# Design review: a minibinder for a Planctomycetota nickel uptake protein

The target was the nickel uptake substrate-specific transmembrane region from Planctomycetota, possibly a single domain of it: MATQFFFWRACRRPAGLLLFLCVAGCSSSDPDAKLNRPSRVPVSGVVTFKGRPIADADVTFMNETANTTGTGRTDSEGQFALTTFRDLDGAVPGDQKVAIRRVDVVNKTPEDVDVSAGGVAVPPEIHWIVPEKYSDLRKSGLTASVTEAGPNHFEFALK

The starting design was an 80-residue minibinder: DEIEKFIELLKRKIKEAEEKGNEERARKLKEILEKVEKHPYNVRVEARNGMRAFWIFDKEKMRFPLQVGVREDKILFIFQ

The predicted pose of the binder on its target:
Amino acid sequence: MATQFFFWRACRRPAGLLLFLCVAGCSSSDPDAKLNRPSRVPVSGVVTFKGRPIADADVTFMNETANTTGTGRTDSEGQFALTTFRDLDGAVPGDQKVAIRRVDVVNKTPEDVDVSAGGVAVPPEIHWIVPEKYSDLRKSGLTASVTEAGPNHFEFALK
Amino acid sequence: DEIEKFIELLKRKIKEAEEKGNEERARKLKEILEKVEKHPYNVRVEARNGMRAFWIFDKEKMRFPLQVGVREDKILFIFQ
Repeated sequence: MATQFFFWRACRRPAGLLLFLCVAGCSSSDPDAKLNRPSRVPVSGVVTFKGRPIADADVTFMNETANTTGTGRTDSEGQFALTTFRDLDGAVPGDQKVAIRRVDVVNKTPEDVDVSAGGVAVPPEIHWIVPEKYSDLRKSGLTASVTEAGPNHFEFALK
Repeated sequence: DEIEKFIELLKRKIKEAEEKGNEERARKLKEILEKVEKHPYNVRVEARNGMRAFWIFDKEKMRFPLQVGVREDKILFIFQ
């Protein structure tokens, strides 16, 4: 008991410093630097609509200064994580405008028609399950501040 | 993965449109392909009832307008 207890306390202090040495594996050979891509930090969150988690909603974070977008899709529990360049790399730190879209798209073009082959399209119907205003980065009223230090976990309760 | 499949479909449909002399449709599809290849994570897909709807970021409007609907190997609509 006492040995485990002291090991706990000692590990937390020196482990923090020793973990900095393990970061040596994060060398300057970052492939994103070769592609001239800005640094990202992980970002996650949860979306509810009228108090319930909303699945299959498209989430967008726009960093206007960096000219980047991070996107994700909510799961069955309304949870999302963002990708900007590589899967789940998050978002570029800074202020974000946020948009959330949950729609159903109803095709009206006959199923045997191929528009690329010269067929005539019928405009689809868009049924907004979450109000359309939330899908507009300028009108949504949704924002987030993504920081390098984190945590970057955001909750969006849509009405 | 869905974006890679979409790129492959666009390339096939461009080639088919060119072979049939459909130059305007080939041009429109090429514009979409360029946007998708340059920034694939600016493309969002929503799948319902066997149709996939592709929304592509428009920086000037700060929106993801609906661009393409696809079922199997057929393009059901092209917008913007």

The site centered on a face of target strands that carried both charged residues (D58, R73, R101) and nonpolar ones (V103, V105, I126). The binder's first strand met the charges with R44 and E46, while its M51, W55 and L66 covered the nonpolar patch. Its fourth strand and helices touched a long target loop that included N107, D114 and P124. All structures and outcomes here were computed, not measured.

## F77L

F77L ranked far worse than the starting design, which remained the incumbent. F77, on the binder's fourth strand, had rested against target P124, and the mutant could not be placed reliably. Aromatic rings stack well on proline, so leucine may have lacked the flat face this contact needed.

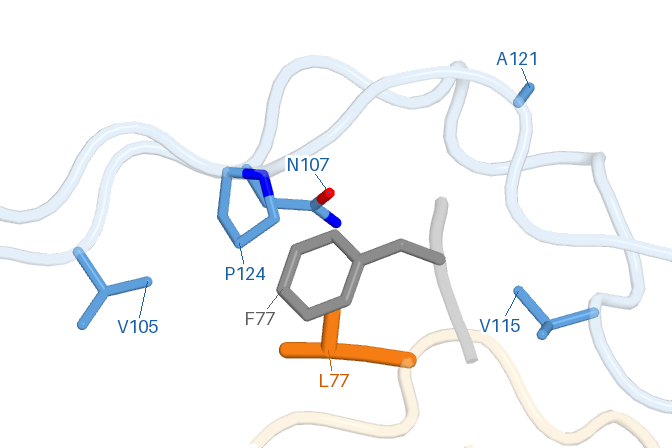
F77L, with the old side chain in gray, the new one in orange and target residues, including A121 and P124, in blue. Each close-up shows one of several predicted models, with close polar atoms joined by dashes; the text counts only contacts that most of the models share.

## W55P/F77E

W55P/F77E came out far behind in the prediction. W55, on the binder's second strand, had covered target R101, V103 and V105, while binder F77 met target P124. With both rings gone, no dependable pose emerged. Proline could have distorted the strand, and glutamate put a charge at a nonpolar contact.

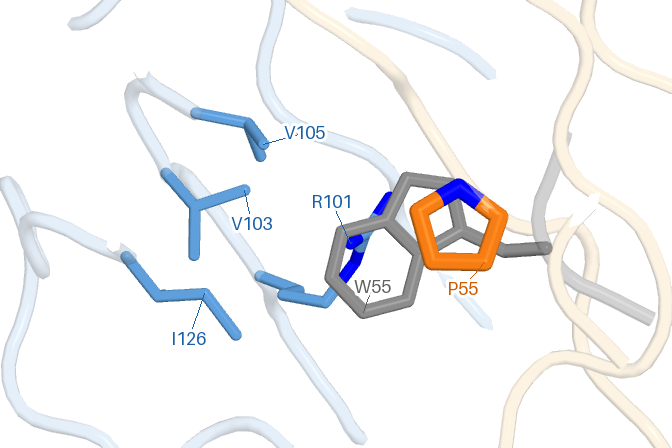
W55P beside target R101, V103, V105 and I126.

## A17D/N22R/K74D/L76V

The mutant A17D/N22R/K74D/L76V ranked worse. Binder A17 and N22 had only grazed the target loop around S116. On the fourth strand, K74 had lain against target D114 and L76 against target N107. The new placement was uncertain. Aspartate at 74 might have repelled D114, but its effect could not be separated from the others.

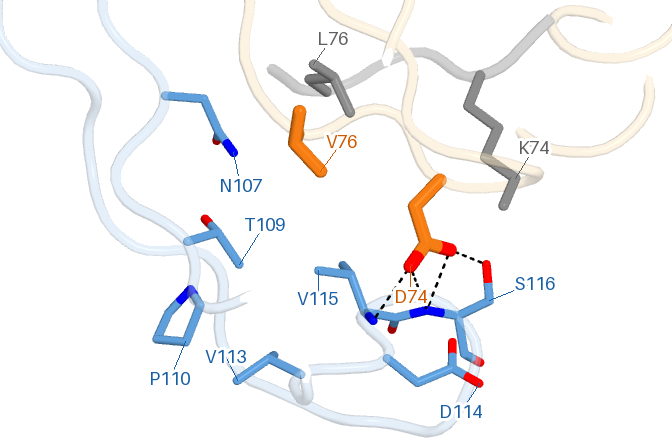
L76V and K74D near target N107, T109 and D114.

## W55P

On its own, W55P ranked worse than the incumbent. It removed the indole that had spanned target R101, V103 and V105, along with a backbone NH available for strand pairing, and left no clear pose. The drop was smaller than for W55P/F77E, suggesting that F77E had added damage of its own.

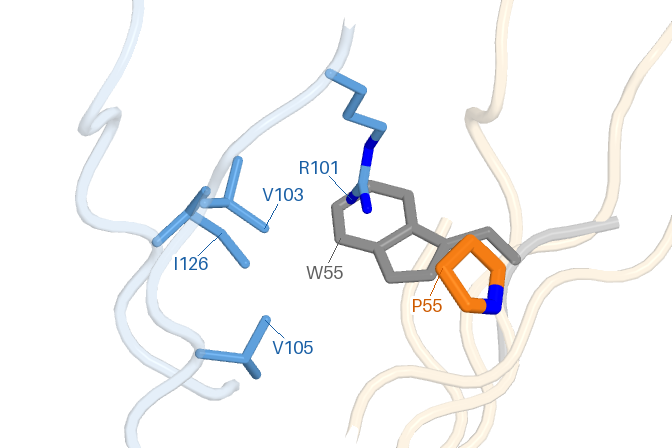
The single mutation W55P with target R101, V103 and V105.

## Y41E/R63S/K74G/I75A

Y41E/R63S/K74G/I75A fell far behind in the prediction. In the binder's loops, Y41 had touched target F85 and R63 target D136, while K74 and I75 on the fourth strand ran along target D114 to S116. The mutant's contacts were unresolved. Shrinking side chains at several separate patches may have cost too much packing at once.

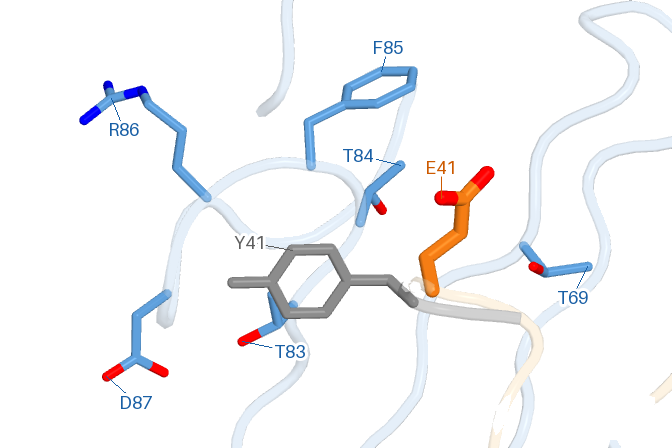
Y41E laid onto the incumbent's pose, near target T69, F85 and R86.

## K13E/F57I

K13E/F57I ranked far worse. K13, on the binder's first helix, had formed a salt bridge with target D114, and loop residue F57 had leaned on target T69. No convincing complex was predicted. Either the charge reversal or the loss of the ring could have been responsible.

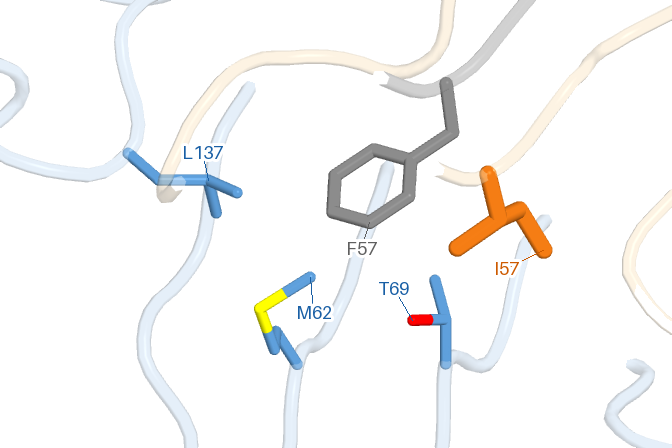
F57I among target M62, T69 and L137.

## F77H

With F77H, the design came out far behind in the prediction. Histidine kept a ring at the position facing target P124, yet gave no trustworthy pose. Together with F77L, this suggested that the contact favored a side chain both aromatic and nonpolar.

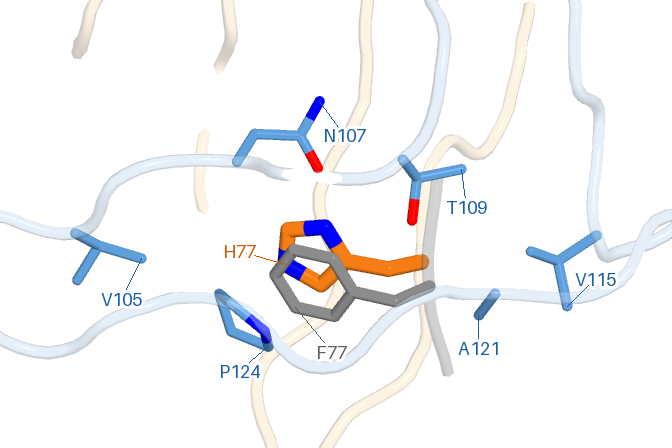
F77H with target V115, A121 and P124.

## A17Y/E46Q/W55K/M62Y

A17Y/E46Q/W55K/M62Y ranked far worse. Binder A17 had made little contact, but E46 had paired with target R101, W55 had covered that same arginine, and the binder's M62 had nestled among target M62, E64, L137 and R138. The mutant had no settled placement. Removing an acid and adding a lysine near R101 plausibly turned attraction into repulsion.

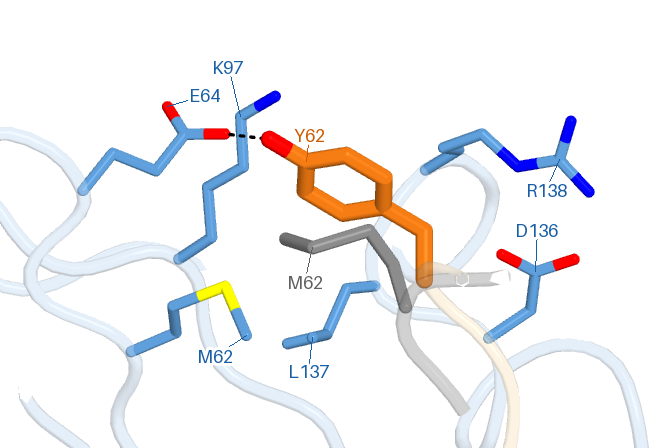
Binder M62Y among target M62, E64, L137 and R138.

## W55M

W55M came out behind the incumbent in the prediction. Methionine is nonpolar and suits a strand, but the mutant still lacked a reliable pose. Like proline, it probably could not replace the broad surface that tryptophan had laid over target R101, V103 and V105.

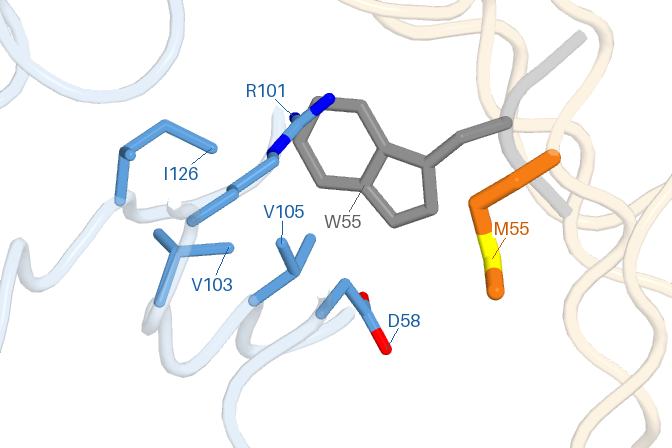
W55M facing target R101, V103 and V105.

## E46A/K74R

The pair E46A/K74R ranked worse. Alanine removed the first strand's salt bridge to target R101, whereas arginine preserved the positive charge beside target D114. The lost bridge seemed the likelier cause, although the mutant's contacts were uncertain and neither mutation was tested alone.

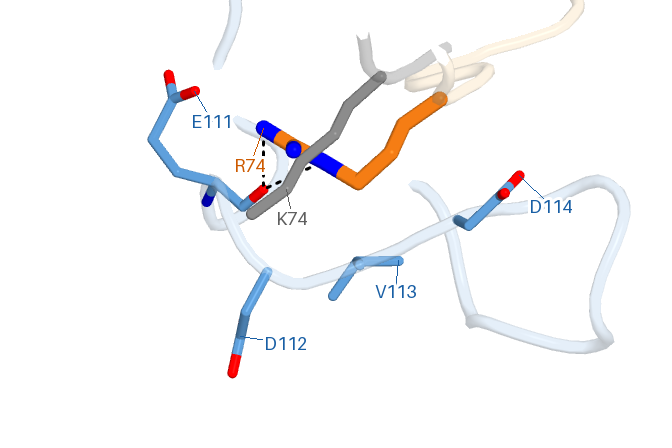
K74R beside target E111, D112, V113 and D114.

## R44K/M51Y/K59P/K74G

R44K/M51Y/K59P/K74G landed far behind in the prediction. Binder R44 had formed a salt bridge with target D58 and hydrogen bonds to target T71 and the G72 backbone, a network that lysine would struggle to reproduce. Binder M51 had touched target V105 and N107, K59 had brushed target N67, and K74 had met target D114. With several mutations and no credible pose, the cause stayed open.

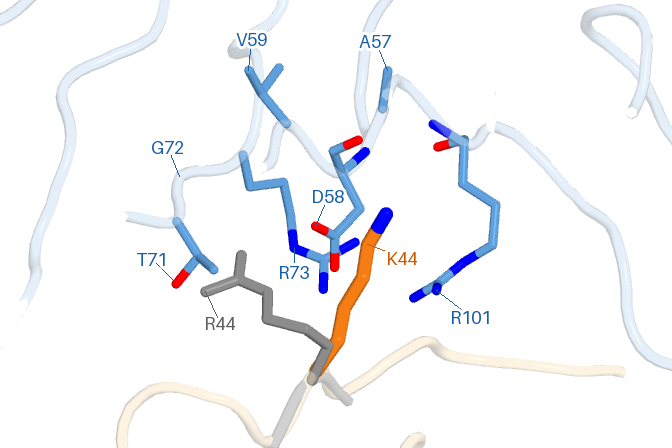
R44K laid onto the incumbent's pose, with target D58, T71, G72 and R73.

## A17E/A53I/W55E/F79W

The combination A17E/A53I/W55E/F79W ranked far worse. The binder's A17 and A53 had made little or no contact, and its F79 had lain on target P123 and P124. The mutant could not be positioned with confidence. Trading W55 for a charge over the target's valines fitted the earlier losses at 55, though the other mutations may have contributed.

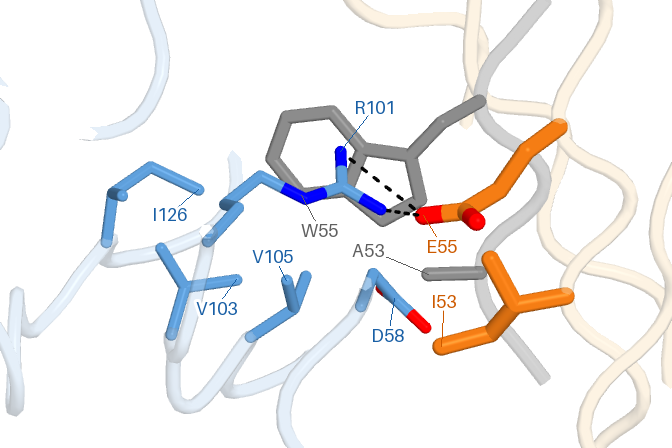
W55E and A53I opposite target R101, V103, V105 and I126.

## A53L

A53L ranked better and became the incumbent. On the binder's second strand, alanine had made no lasting contact, whereas leucine reached target V105, probably filling a gap over the nonpolar patch. Elsewhere, binder N49 gained hydrogen bonds to target D104 and the V105 backbone, while binder R71 lost its packing and salt bridge with target E111.

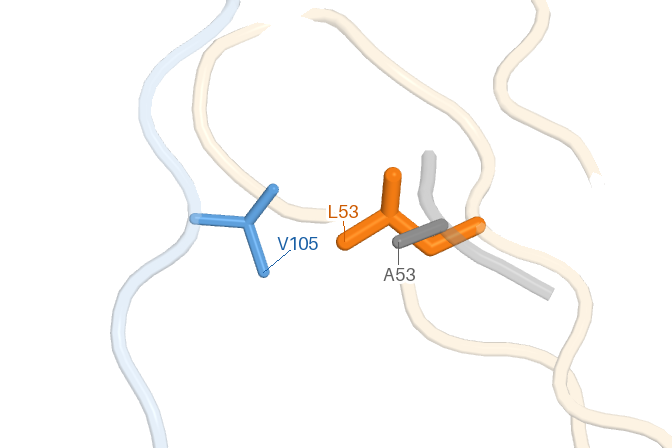
A53L next to target V105.

## E60D/R63Y/I75A/F77K

Added to the A53L incumbent, E60D/R63Y/I75A/F77K came out far behind in the prediction. Binder R63 had formed a salt bridge with target E132 and touched target D136, while binder E60 and I75 had bonded through their backbones. No firm pose remained. Losing that bridge may have mattered, as may replacing the ring on target P124 with lysine.

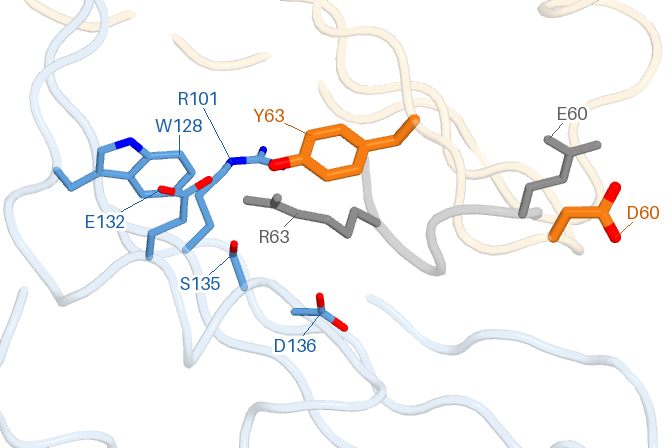
R63Y and E60D laid onto the incumbent's pose, near target E132, S135 and D136.

## E46S/M51Y

E46S/M51Y ranked far worse. In the incumbent, binder E46 formed salt bridges with target R73 and R101, and binder M51 sat against target V105 and N107. The mutant's interface was undetermined. A short, neutral serine could not keep those bridges, which matched the earlier setbacks in mutants lacking E46.

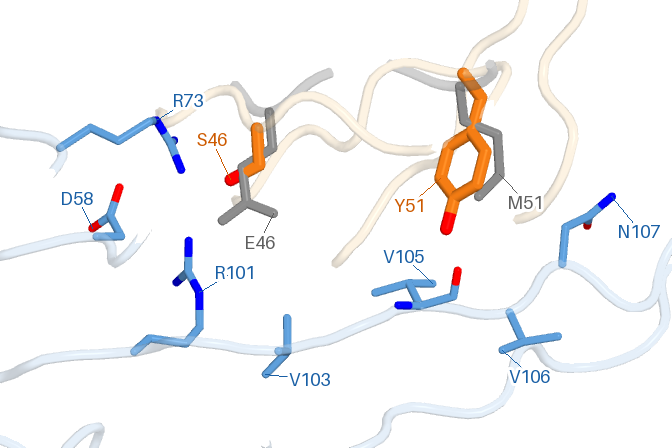
E46S and M51Y laid onto the incumbent's pose, with target R73, R101, V105 and N107.

## M51Y/I75A

M51Y/I75A came out ahead in the prediction and was carried forward with A53L. On the second strand, tyrosine kept methionine's contacts with target V105 and N107, added a hydrogen bond to N107 and reached target P124. Binder I75 had made backbone hydrogen bonds with target D114 and V115, but A75 only skimmed target A121.

The pose also shifted. Binder R48 settled against target R102, V103 and V105, while helix residues K13 and R25 lost contacts with target D114 to S116. Closer packing on the target's strands may have outweighed those losses, though neither mutation could be credited alone. M51Y had also appeared in two losing mutants, so the accompanying mutations evidently mattered.

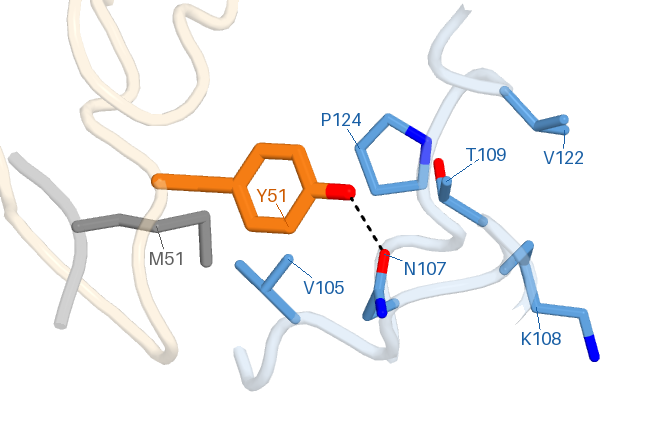
M51Y among target V105, N107 and P124.

## E34R/Q67H/G69A/F79M

E34R/Q67H/G69A/F79M ranked better and replaced the incumbent. On the binder's third strand, alanine at 69 brought a methyl group against target P124, where glycine had made no stable contact. M79 retained phenylalanine's contact with that proline. Binder positions 34, on the second helix, and 67, on the third strand, had no persistent target contact before or after. The added packing at 69 was a plausible explanation, but no mutant isolated it.

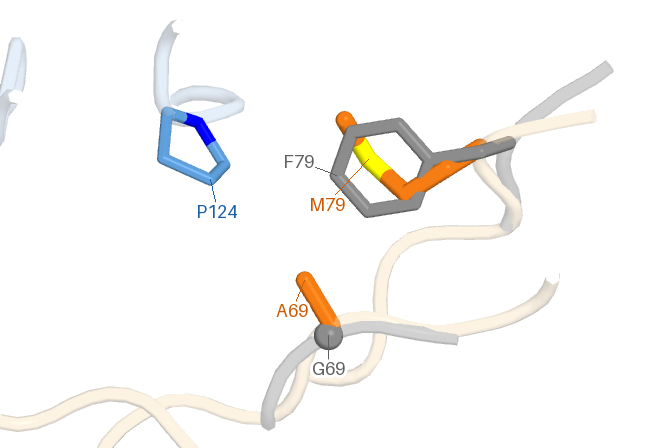
F79M and G69A around target P124.

## The resulting design and what the target favored

The best design carried E34R/M51Y/A53L/Q67H/G69A/I75A/F79M and ranked far better than the start, with a confidently predicted interface.

Its sequence was: DEIEKFIELLKRKIKEAEEKGNEERARKLKEILRKVEKHPYNVRVEARNGYRLFWIFDKEKMRFPLHVAVREDKALFIMQ

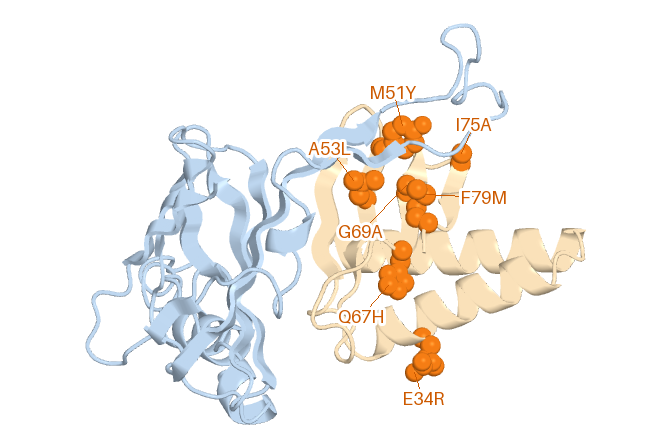
The whole final complex, with the target in pale blue, the binder in pale orange and side chains that differ from the start as orange spheres.

The predictions favored broad nonpolar coverage of target V103, V105, I126 and P124. On the binder's second strand, that meant tryptophan at 55, over target R101, V103 and W128, and leucine at 53, against target V105 and I126. A53L was the only gain traced to a single mutation. Around target P124, the preferred arrangement had phenylalanine at binder position 77, joined by tyrosine at 51, alanine at 69 and methionine at 79, with those three supported only in combination with other mutations.

The charged part of the site favored complementary partners: arginine at binder position 44 for target D58, and glutamate at 46 for target R101. Every mutant that changed either ranked worse, although each carried other mutations too. By contrast, the salt bridges to target E111 and D114 were lost in mutants that came out ahead, so they appeared dispensable in those settings.

The predictions argued most directly against smaller or more polar replacements for binder W55 and F77, and more tentatively against neutralizing E46. They favored keeping those anchors and adding nonpolar contact beside them, toward target V105 and P124.